# Minibinder design against an Idiomarinaceae acetyltransferase

The target was an acetyltransferase from Idiomarinaceae, or possibly one domain of it: MNIRFAKAADMPALTALEYQHYEAEGYPSAFLFQAYRQWPRMFWVAQTNREICGYVLAAPGEAKNEAWIMSALIGADYRGQGVGSILLQHALEELVSQGFKSIQLSVAPENTNALKLYEKLGFVIAERKDNYLGIGEHRVIMCFNASFSTCSNNA

The starting minibinder: MRRYRVISEPERLPVSKRRPDLRLYRLKLEDEDGDLYTLKVLFRGDIPPMLFLYDKNGEVVAVYQ

Computed backbone of the complex, before any changes:
């Protein structure tokens, strides 16, 4: 499995992955192309045998040295194989190397598998927000603090 | 509007083994000036297919649906 920066040529496959998981609620291709243009060094794909297994997209937050994981998606054919852990660990290491000190994400509180994965990677729950993404769209905000984790990152 | 001719057979690209309704194809095109392009066509169930047009440098030049 190879982890690399996303390319413009990846967007059709990424659009397909979004549709596989989210159908009509997935990111449209226009958003993926725009994110690629704006944040090419914060957009990673995992690939094997010419197939895209998943991706992570991050972007700078409002606060200095803050980044947000905007999306982390593993294709259904590759779930349960450690791809999410490897890809997210790579993204976190890259973001820390770029100078980000705080990396945040939001996750649905009922998504217990994602919560466990993020906690294993060093994220901690920072806040719980009701109706964060609309009525009934509750979220847990989790934060990874690079200052607490730099000594343990398997270098 | 630029005119293109197809100069290759469609190649099926891998997308998902579990979703046969997701199909991605790649074709090579040539425009009226002889410049080469790549066209990717994405089928997603009942949604109209999307067409992604790339220049020879890999930059997207148009997306159609």
């Amino acid at each position: 499995m190879n982890i690399r920066f996303a390319k413009a040529a990846d967007m059709p496959a990424l659009t397909a992955l979004e549709y596989q998981h989210y159908e009509a609620e997935g990111y449209p291709s226009a958003f993926l192309f725009q994110a690629y243009r704006q944040w090419p060094r914060m957009f990673w794909v995992a690939q094997t045998n010419r197939e895209i297994c998943g991706y992570v997209l991050a972007a700078p937050g409002e606060a200095k040295n803050e980044a947000w994981i905007m999306s982390a998606l593993i294709g259904a054919d590759y779930r349960g194989q450690g791809v999410g852990s490897i890809l997210l660990q790579h993204a976190l290491e890259e973001l820390v190397s770029q100078g980000f000190k705080s990396i945040q994400l939001s996750v649905a509180p009922e998504n217990t598998n994602a919560l466990k994965l993020y906690e294993k990677l060093g994220f901690v729950i920072a806040e719980r927000k009701d109706n964060y993404l609309g009525i009934g769209e509750h979220r847990v905000i989790m934060c990874f603090n690079a200052s607490f984790s730099t000594c343990s990152n398997n270098a | 509007m630029r005119r293109y001719r197809v100069i290759s057979e469609p190649e099926r690209l891998p997308v998902s083994k579990r979703r046969p309704d997701l199909r991605l194809y790649r074709l090579k095109l040539e425009d009226e000036d002889g410049d080469l392009y790549t066209l990717k066509v994405l089928f997603r169930g009942d949604i109209p297919p999307m067409l992604f047009l790339y220049d020879k440098n890999g930059e997207v030049v148009a997306v159609y649906q």

All structures and binding outcomes described here were predicted by computation, and none was measured.

Round 1. V15N+L24F was predicted to destabilize the complex greatly, so the starting design remained the running best. Binder Leu24, on strand 2, had rested against target Pro12 and Ala13, while loop residue Val15 only grazed target Ala16 and Glu51. The variant could not be placed reliably. A phenyl ring may have been too bulky for the leucine's site, though its effect was not separated from that of the polar asparagine.

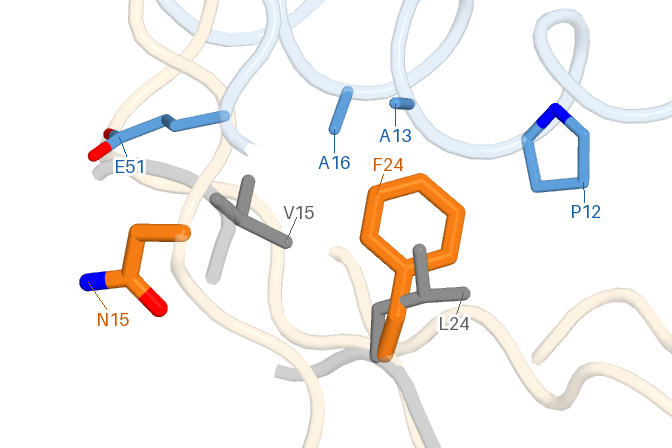
L24F+V15N laid onto the earlier design's pose, with old side chains in gray, new ones in orange, and target Pro12, Ala13, Ala16 and Glu51 in blue. The close-ups each come from a single predicted structure, whose polar contacts are dashed; some don't hold up in repeat predictions, and the text doesn't count them.

Round 2. Strong destabilization was also predicted for V15A+R18N+G58L, which was dropped. Binder loop residue Arg18 had lain against target Ala76 and formed a salt bridge with Asp77, whereas the binder's Val15 and Gly58 hardly reached the target. No dependable binding geometry emerged. Losing the charge pair was one possible cause, but the smaller alanine or the loss of a flexible glycine could also have altered the loops.

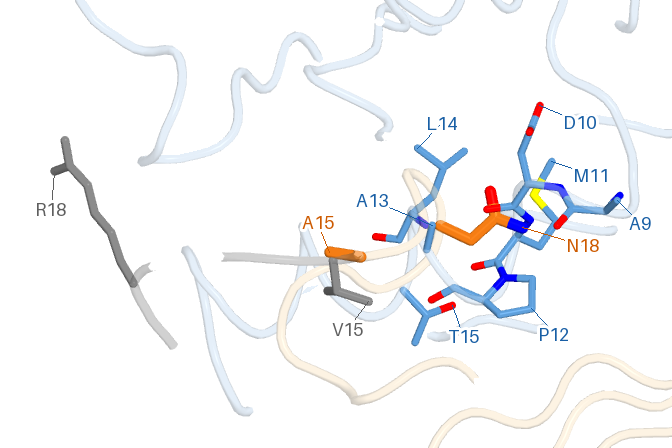
R18N+V15A overlaid on the earlier pose, with target residues Ala9 through Thr15.

Round 3. Q65E left the predicted stability of the complex essentially unchanged and was not kept. Neither glutamine nor glutamate at the binder's C-terminus held a lasting contact with the target, which probably explains why the added charge mattered little.

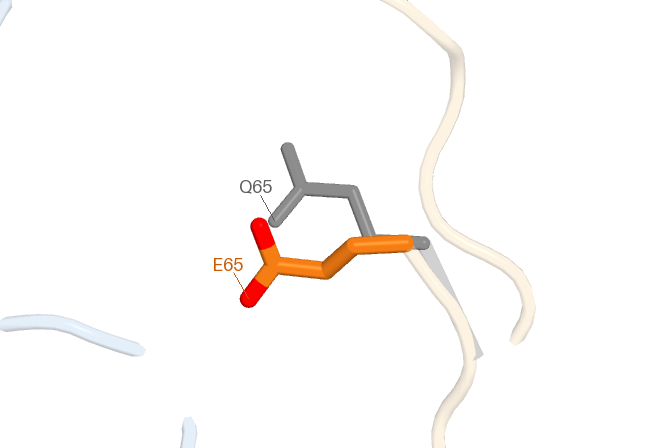
Q65E, with no target residue close enough to be drawn.

Round 4. The single replacement S16R was predicted to destabilize the complex and was discarded. Binder Ser16, in a loop, had hydrogen-bonded to target Gln20. With arginine there, the binder's placement became uncertain, suggesting that a long, charged side chain was hard to accommodate where a small one had sat.

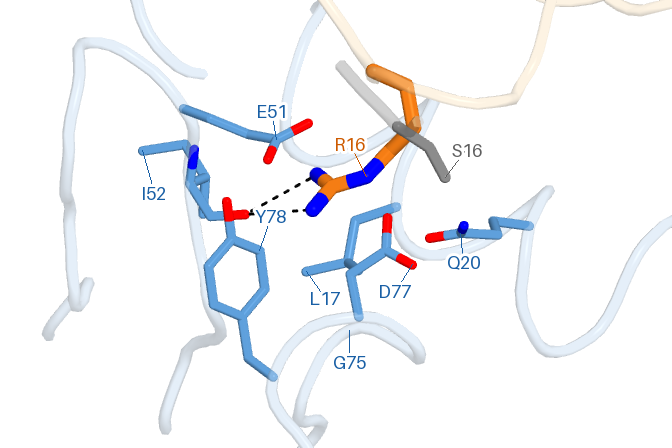
S16R among target Leu17, Gln20, Glu51, Asp77 and Tyr78.

Round 5. K17R was likewise predicted to destabilize the complex, and lysine stayed. This binder loop residue had leaned on target Asp77 and hydrogen-bonded to it through the backbone. Arginine keeps both the charge and the backbone groups, yet the variant had no trustworthy pose. The contacts did not explain the result.

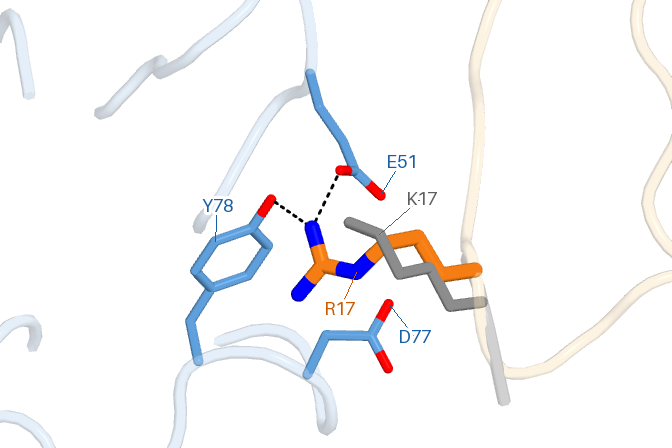
K17R beside target Glu51, Asp77 and Tyr78.

Round 6. With L42F, the prediction was a greatly destabilized complex, and the replacement was rejected. Binder Leu42, on strand 3, had sat against Thr15 and Ala16 of a target helix. The variant found no well-defined position. Such small target residues let the binder approach the helix closely, so a larger, rigid ring may have held the surfaces apart.

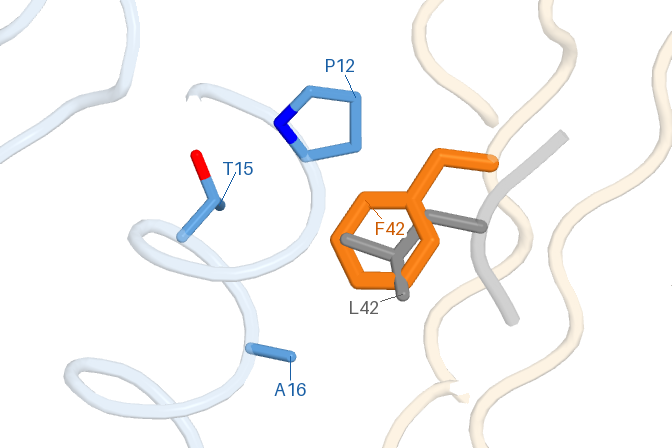
L42F with target Pro12, Thr15 and Ala16.

Round 7. R44E+Y54M was predicted to destabilize the complex and was set aside. Binder Arg44, on strand 3, had lain against target Tyr19. On strand 4, binder Tyr54 had covered target Ala8, Ala9 and Pro12 and hydrogen-bonded to the Ala8 backbone. The new contacts could not be established. Methionine lacks tyrosine's ring and hydroxyl, but the charge reversal at position 44 may also have contributed.

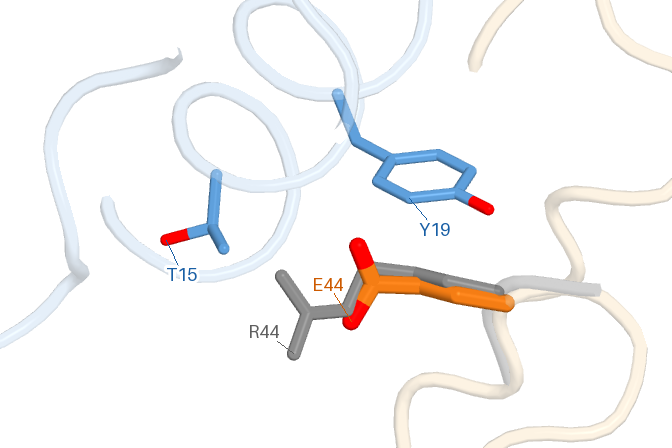
R44E superimposed on the earlier pose, near target Thr15 and Tyr19.

Round 8. A large predicted destabilization followed E11V+L42H+F52Y, leaving the running best unchanged. Binder loop residue Glu11 had formed a salt bridge with target Arg50. Binder Leu42 had met target Thr15 and Ala16, and Phe52, on strand 4, had met target Pro12, Ser29 and Phe33. The variant's binding mode was unresolved. Removing the charge pair and adding polar groups to a largely nonpolar patch were both plausible costs.

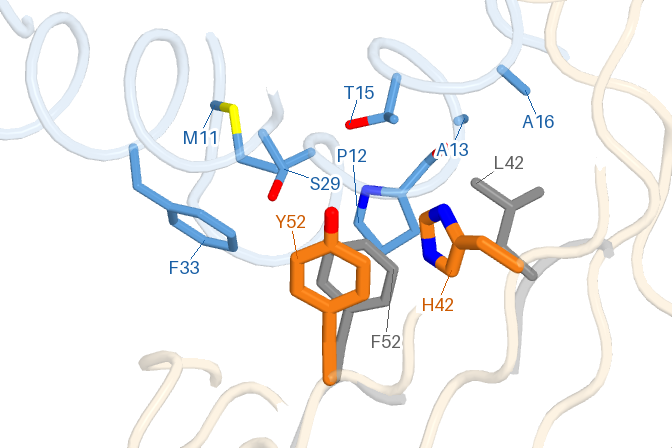
F52Y+L42H laid onto the earlier pose, with target Pro12, Thr15, Ala16, Ser29 and Phe33.

Round 9. K40Y was predicted to stabilize the complex greatly, and the variant became the running best. Binder Lys40, on strand 3, had touched target Pro12 and hydrogen-bonded to the backbone of target Ala9. Tyrosine kept only the proline contact. Elsewhere, binder Val15 settled against target Ala16, and binder Ile47 drew away from target Tyr19. Aromatic rings often stack well on proline, which may have outweighed the lost hydrogen bond.

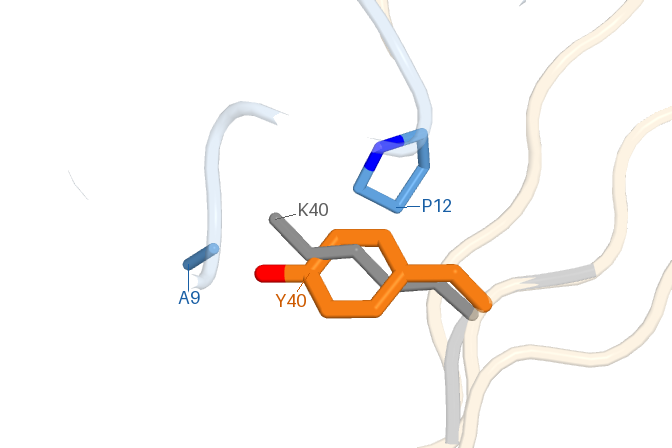
K40Y next to target Ala9 and Pro12.

Round 10. Made on the new running best, R44V was predicted to destabilize the complex and was not retained. Binder residue 44 contacted target Tyr19 both before and after. The difference may have lain in the kind of contact, since arginine can lay a long chain and a positive charge against an aromatic ring, and valine cannot.

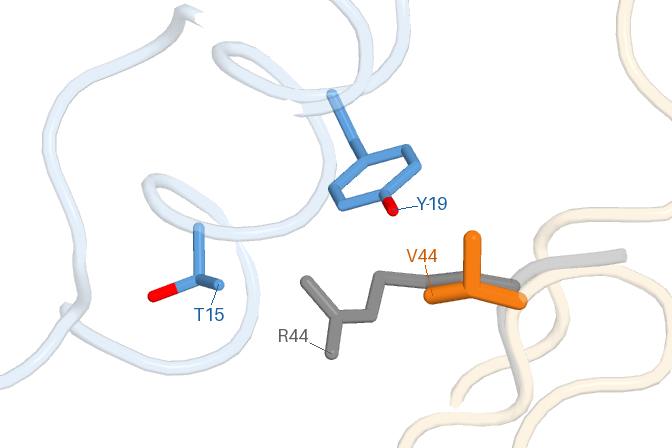
R44V with target Thr15 and Tyr19.

Round 11. L13Q+R19L+Y54S was predicted to destabilize the complex severely and was dropped. In the running best, binder loop residue Arg19 had a hydrogen bond to the target's Gln20 backbone and a salt bridge with its Glu23. Binder Tyr54 spanned target Ala8, Ala9, Pro12 and Phe33, while binder Leu13 merely brushed target Arg50. No reliable pose was obtained. Leucine cannot reproduce arginine's polar bonds, nor serine the reach of tyrosine, so either loss may have mattered.

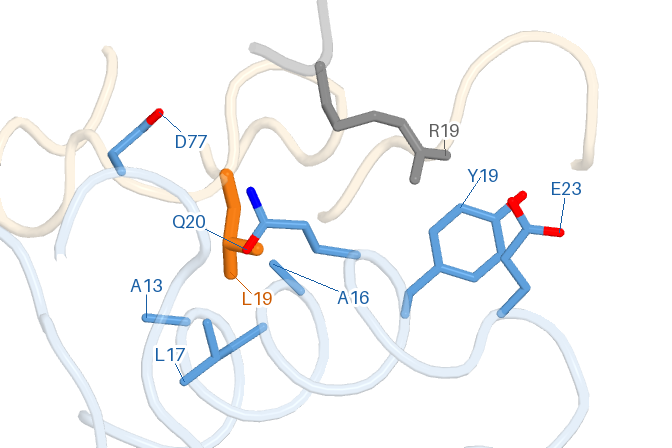
R19L overlaid on the earlier pose, with target Tyr19, Gln20, Glu23 and Asp77.

Round 12. For L22S+R44I+V63Y, strong destabilization was predicted, and none of the replacements was kept. Binder Leu22, on strand 2, had nestled against target Tyr19 and Gln20; serine offered only a hydrogen bond to Gln20. Binder Ile44 still met target Tyr19, but Tyr63, on strand 5, gave up valine's contact with target Phe33 and just skimmed Ser29. Binder Ser16 switched its hydrogen bond from target Gln20 to Asp77, and binder Val15 and Arg19 lost their links to target Ala16 and Glu23, respectively. The new hydrogen bonds apparently did not make up for these losses.

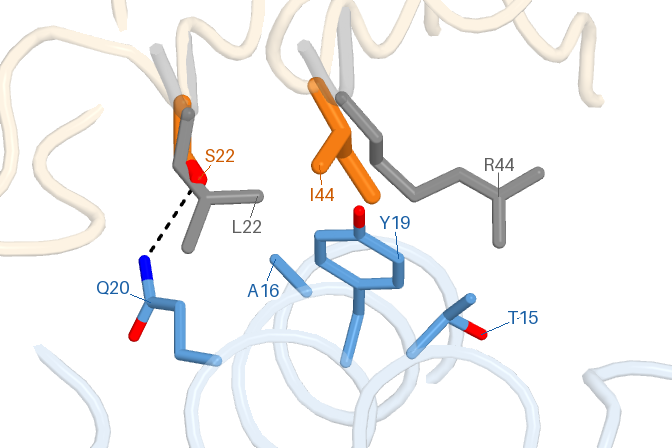
L22S+R44I beside target Thr15, Ala16, Tyr19 and Gln20.

Round 13. E11L+K17S+F52L was predicted to destabilize the complex greatly and was rejected. Binder Glu11 had paired with target Arg50, the backbone of binder Lys17 had bonded to target Asp77, and binder Phe52 had reached across target Pro12, Thr15, Ser29 and Phe33. The variant could not be positioned with confidence. The missing negative charge and the smaller side chain at position 52 were likely contributors, though neither was isolated.

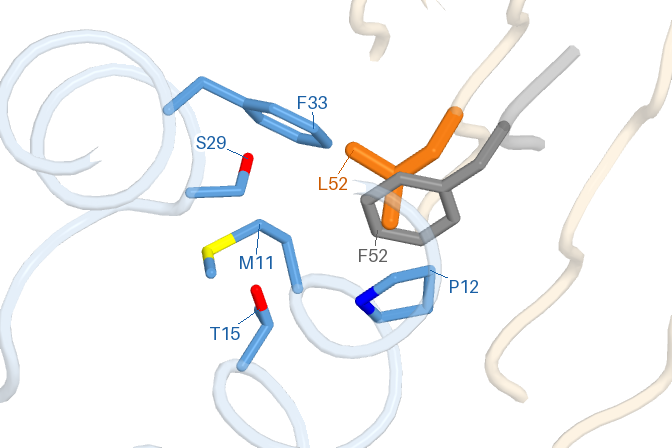
F52L among target Met11, Pro12, Thr15, Ser29 and Phe33.

Round 14. The pair R26Y+V63N was also predicted to destabilize the complex greatly, and the running best stood. On binder strand 2, Tyr26 replaced a like-charge approach to target Arg50 with a hydrogen bond. Binder Asn63 traded contact with target Phe33 for a hydrogen bond to Ser29, and binder Met50 came against target Thr15. These gains looked favorable, so the contacts gave no clear explanation, although a polar group may have been a poor substitute for valine beside Phe33.

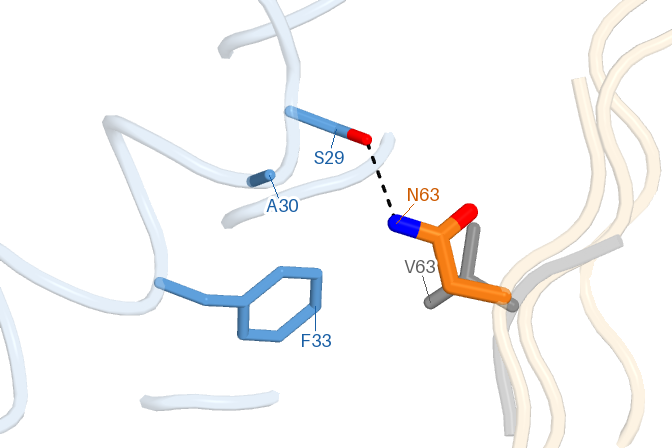
V63N with target Ser29, Ala30 and Phe33.

Round 15. E11W+V60E+V63H gave a large predicted destabilization and was discarded. Binder Glu11 had supplied the salt bridge to target Arg50, and binder Val60, in a loop, had joined Val63 against target Phe33. The new arrangement was too uncertain to read. Charged or polar side chains probably suited the phenyl ring less well than the valines, and tryptophan could not supply the salt bridge.

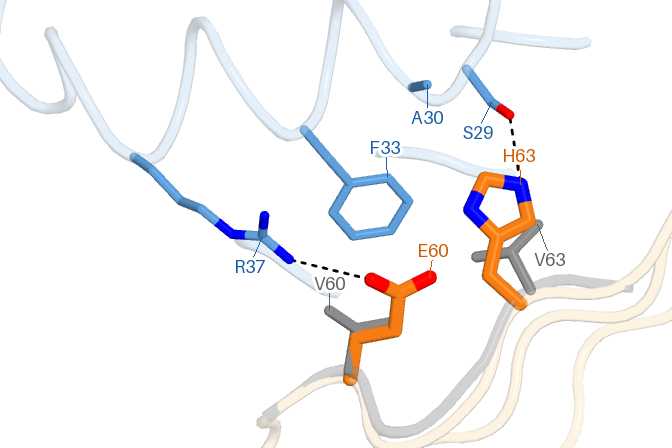
V63H+V60E near target Ser29, Ala30, Phe33 and Arg37.

Round 16. R18S+L22I was predicted to stabilize the complex, and both replacements joined K40Y in the running best. Binder Ser18 exchanged arginine's salt bridge with target Asp77 for side-chain and backbone hydrogen bonds to it. Binder Ile22 kept the contacts with target Tyr19 and Gln20 and also reached Ala16, while binder Lys17 gained a salt bridge with target Glu51. In return, binder Val15, Ser16 and Val63 loosened from target Ala16, Gln20 and Phe33, respectively. A closer fit at the acidic residues or along the helix may have helped, but neither replacement was tested alone.

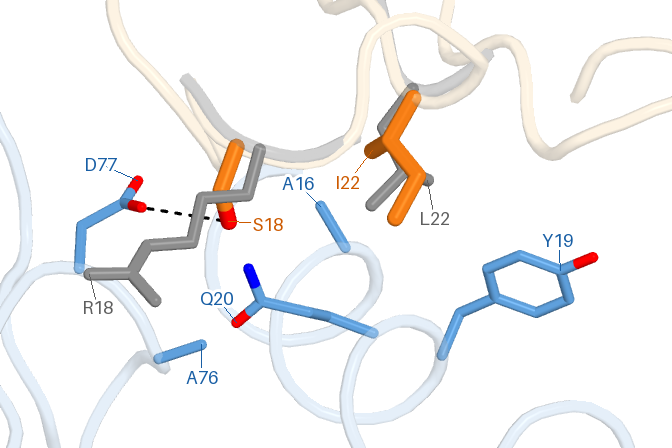
L22I+R18S with target Ala16, Tyr19, Gln20, Ala76 and Asp77.

Round 17. Destabilization was predicted for V15I+S18R+Y40L, which was not carried forward. Binder Ile15 pressed against target Ala13 and Ala16, binder Arg18 restored the salt bridge to target Asp77 in place of serine's hydrogen bonds, and binder Leu40 stayed on target Pro12. Binder Ile47 regained target Tyr19, but binder Leu24, Leu42 and Phe52 lost contact with target Pro12, Ala16 and Thr15, respectively. This suggested that the sheet sat less snugly on the helix despite the gains in the loops.

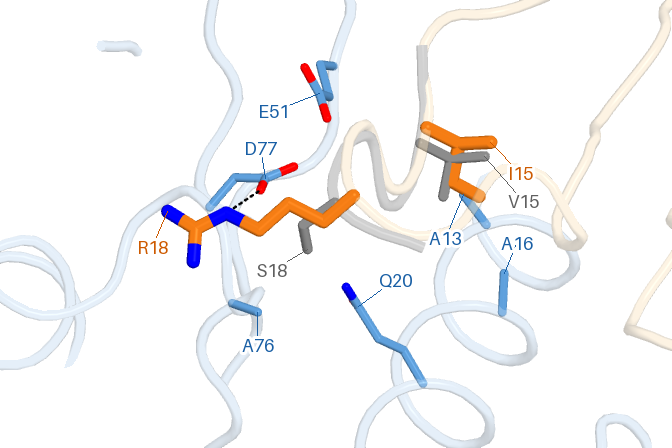
S18R+V15I with target Ala13, Ala16, Gln20, Glu51, Ala76 and Asp77.

Round 18. S16A+Y25F+I47L was predicted to stabilize the complex, and all three replacements entered the running best. Binder loop residues Ser16 and Ile47 had made only glancing contacts, whereas the new Ala16 rested on target Gln20 and the new Leu47 on target Tyr19. Binder Val15 also settled against target Ala13, Ala16 and Leu17. Position 25, on binder strand 2, had no persistent target contact in either form. Closer nonpolar packing by the loops was a plausible reason, though the credit could not be divided.

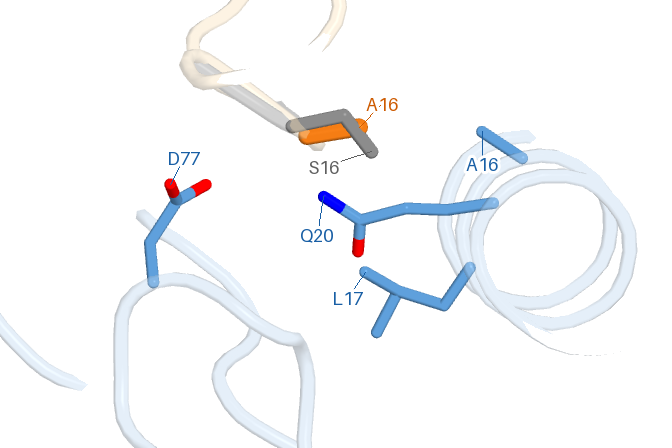
Binder replacement S16A beside target Ala16, Leu17, Gln20 and Asp77.

Round 19. K17R+M50A+Q65E was predicted to destabilize the complex greatly and was dropped. Binder Lys17 had held target Glu51 by a salt bridge and Asp77 by a backbone hydrogen bond. Binder Met50, on strand 4, had lightly touched target Thr15 and Ser29, and binder Gln65 had no lasting contact. The variant lacked a dependable pose. On the starting design, K17R alone had been unfavorable and Q65E neutral, which pointed to the arginine, perhaps compounded by the loss of methionine's bulk.

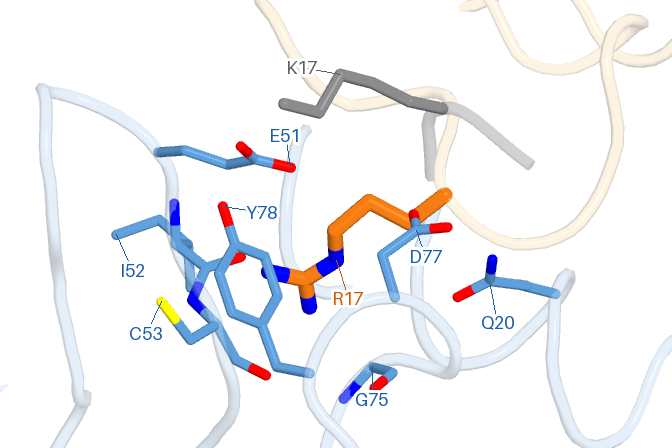
K17R laid onto the earlier pose, with target Gln20, Glu51, Asp77 and Tyr78.

The best design overall came from round 18 and carried S16A+R18S+L22I+Y25F+K40Y+I47L. Its interface was modelled with confidence, and its complex was predicted to be far more stable than that of the starting design.

Its sequence: MRRYRVISEPERLPVAKSRPDIRLFRLKLEDEDGDLYTLYVLFRGDLPPMLFLYDKNGEVVAVYQ

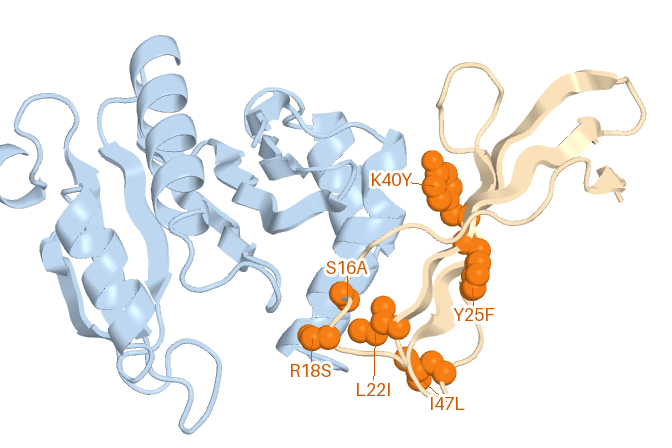
The whole final complex, with the target in pale blue, the binder in pale orange and the side chains that differ from the start as orange spheres.

The predictions favored a largely nonpolar binder sheet laid over the target's helical surface from Ala8 to Gln20 and extending to Phe33. Aromatic side chains suited binder positions 40, 52 and 54, around target Pro12, and Tyr40 gave the only gain traced to a single replacement. Medium-sized aliphatic residues suited the neighboring binder sites: Ile22, Leu24 and Leu42 along the helix, and Val60 and Val63 against target Phe33. Target Tyr19 was covered by binder Ile22, Leu47 and Arg44, with arginine preferred to valine at position 44.

In the binder's loop, the predictions favored Val15 against the helix and small residues at positions 16 and 18, with alanine on target Gln20 and serine hydrogen-bonding to target Gln20 and Asp77. Complementary charges surrounded them, as binder Glu11, Lys17 and Arg19 paired with target Arg50, Glu51 and Glu23, respectively.

The clearest things to avoid, each predicted to destabilize the complex on its own, were phenylalanine at binder position 42, arginine at 16 or 17, and valine at 44. Combined replacements argued less directly against removing binder Glu11, shrinking Phe52 or Tyr54, or putting polar residues at 60 and 63. Added hydrogen bonds did not reliably help, and the predictions tended to favor side chains that preserved close packing against the target's helices.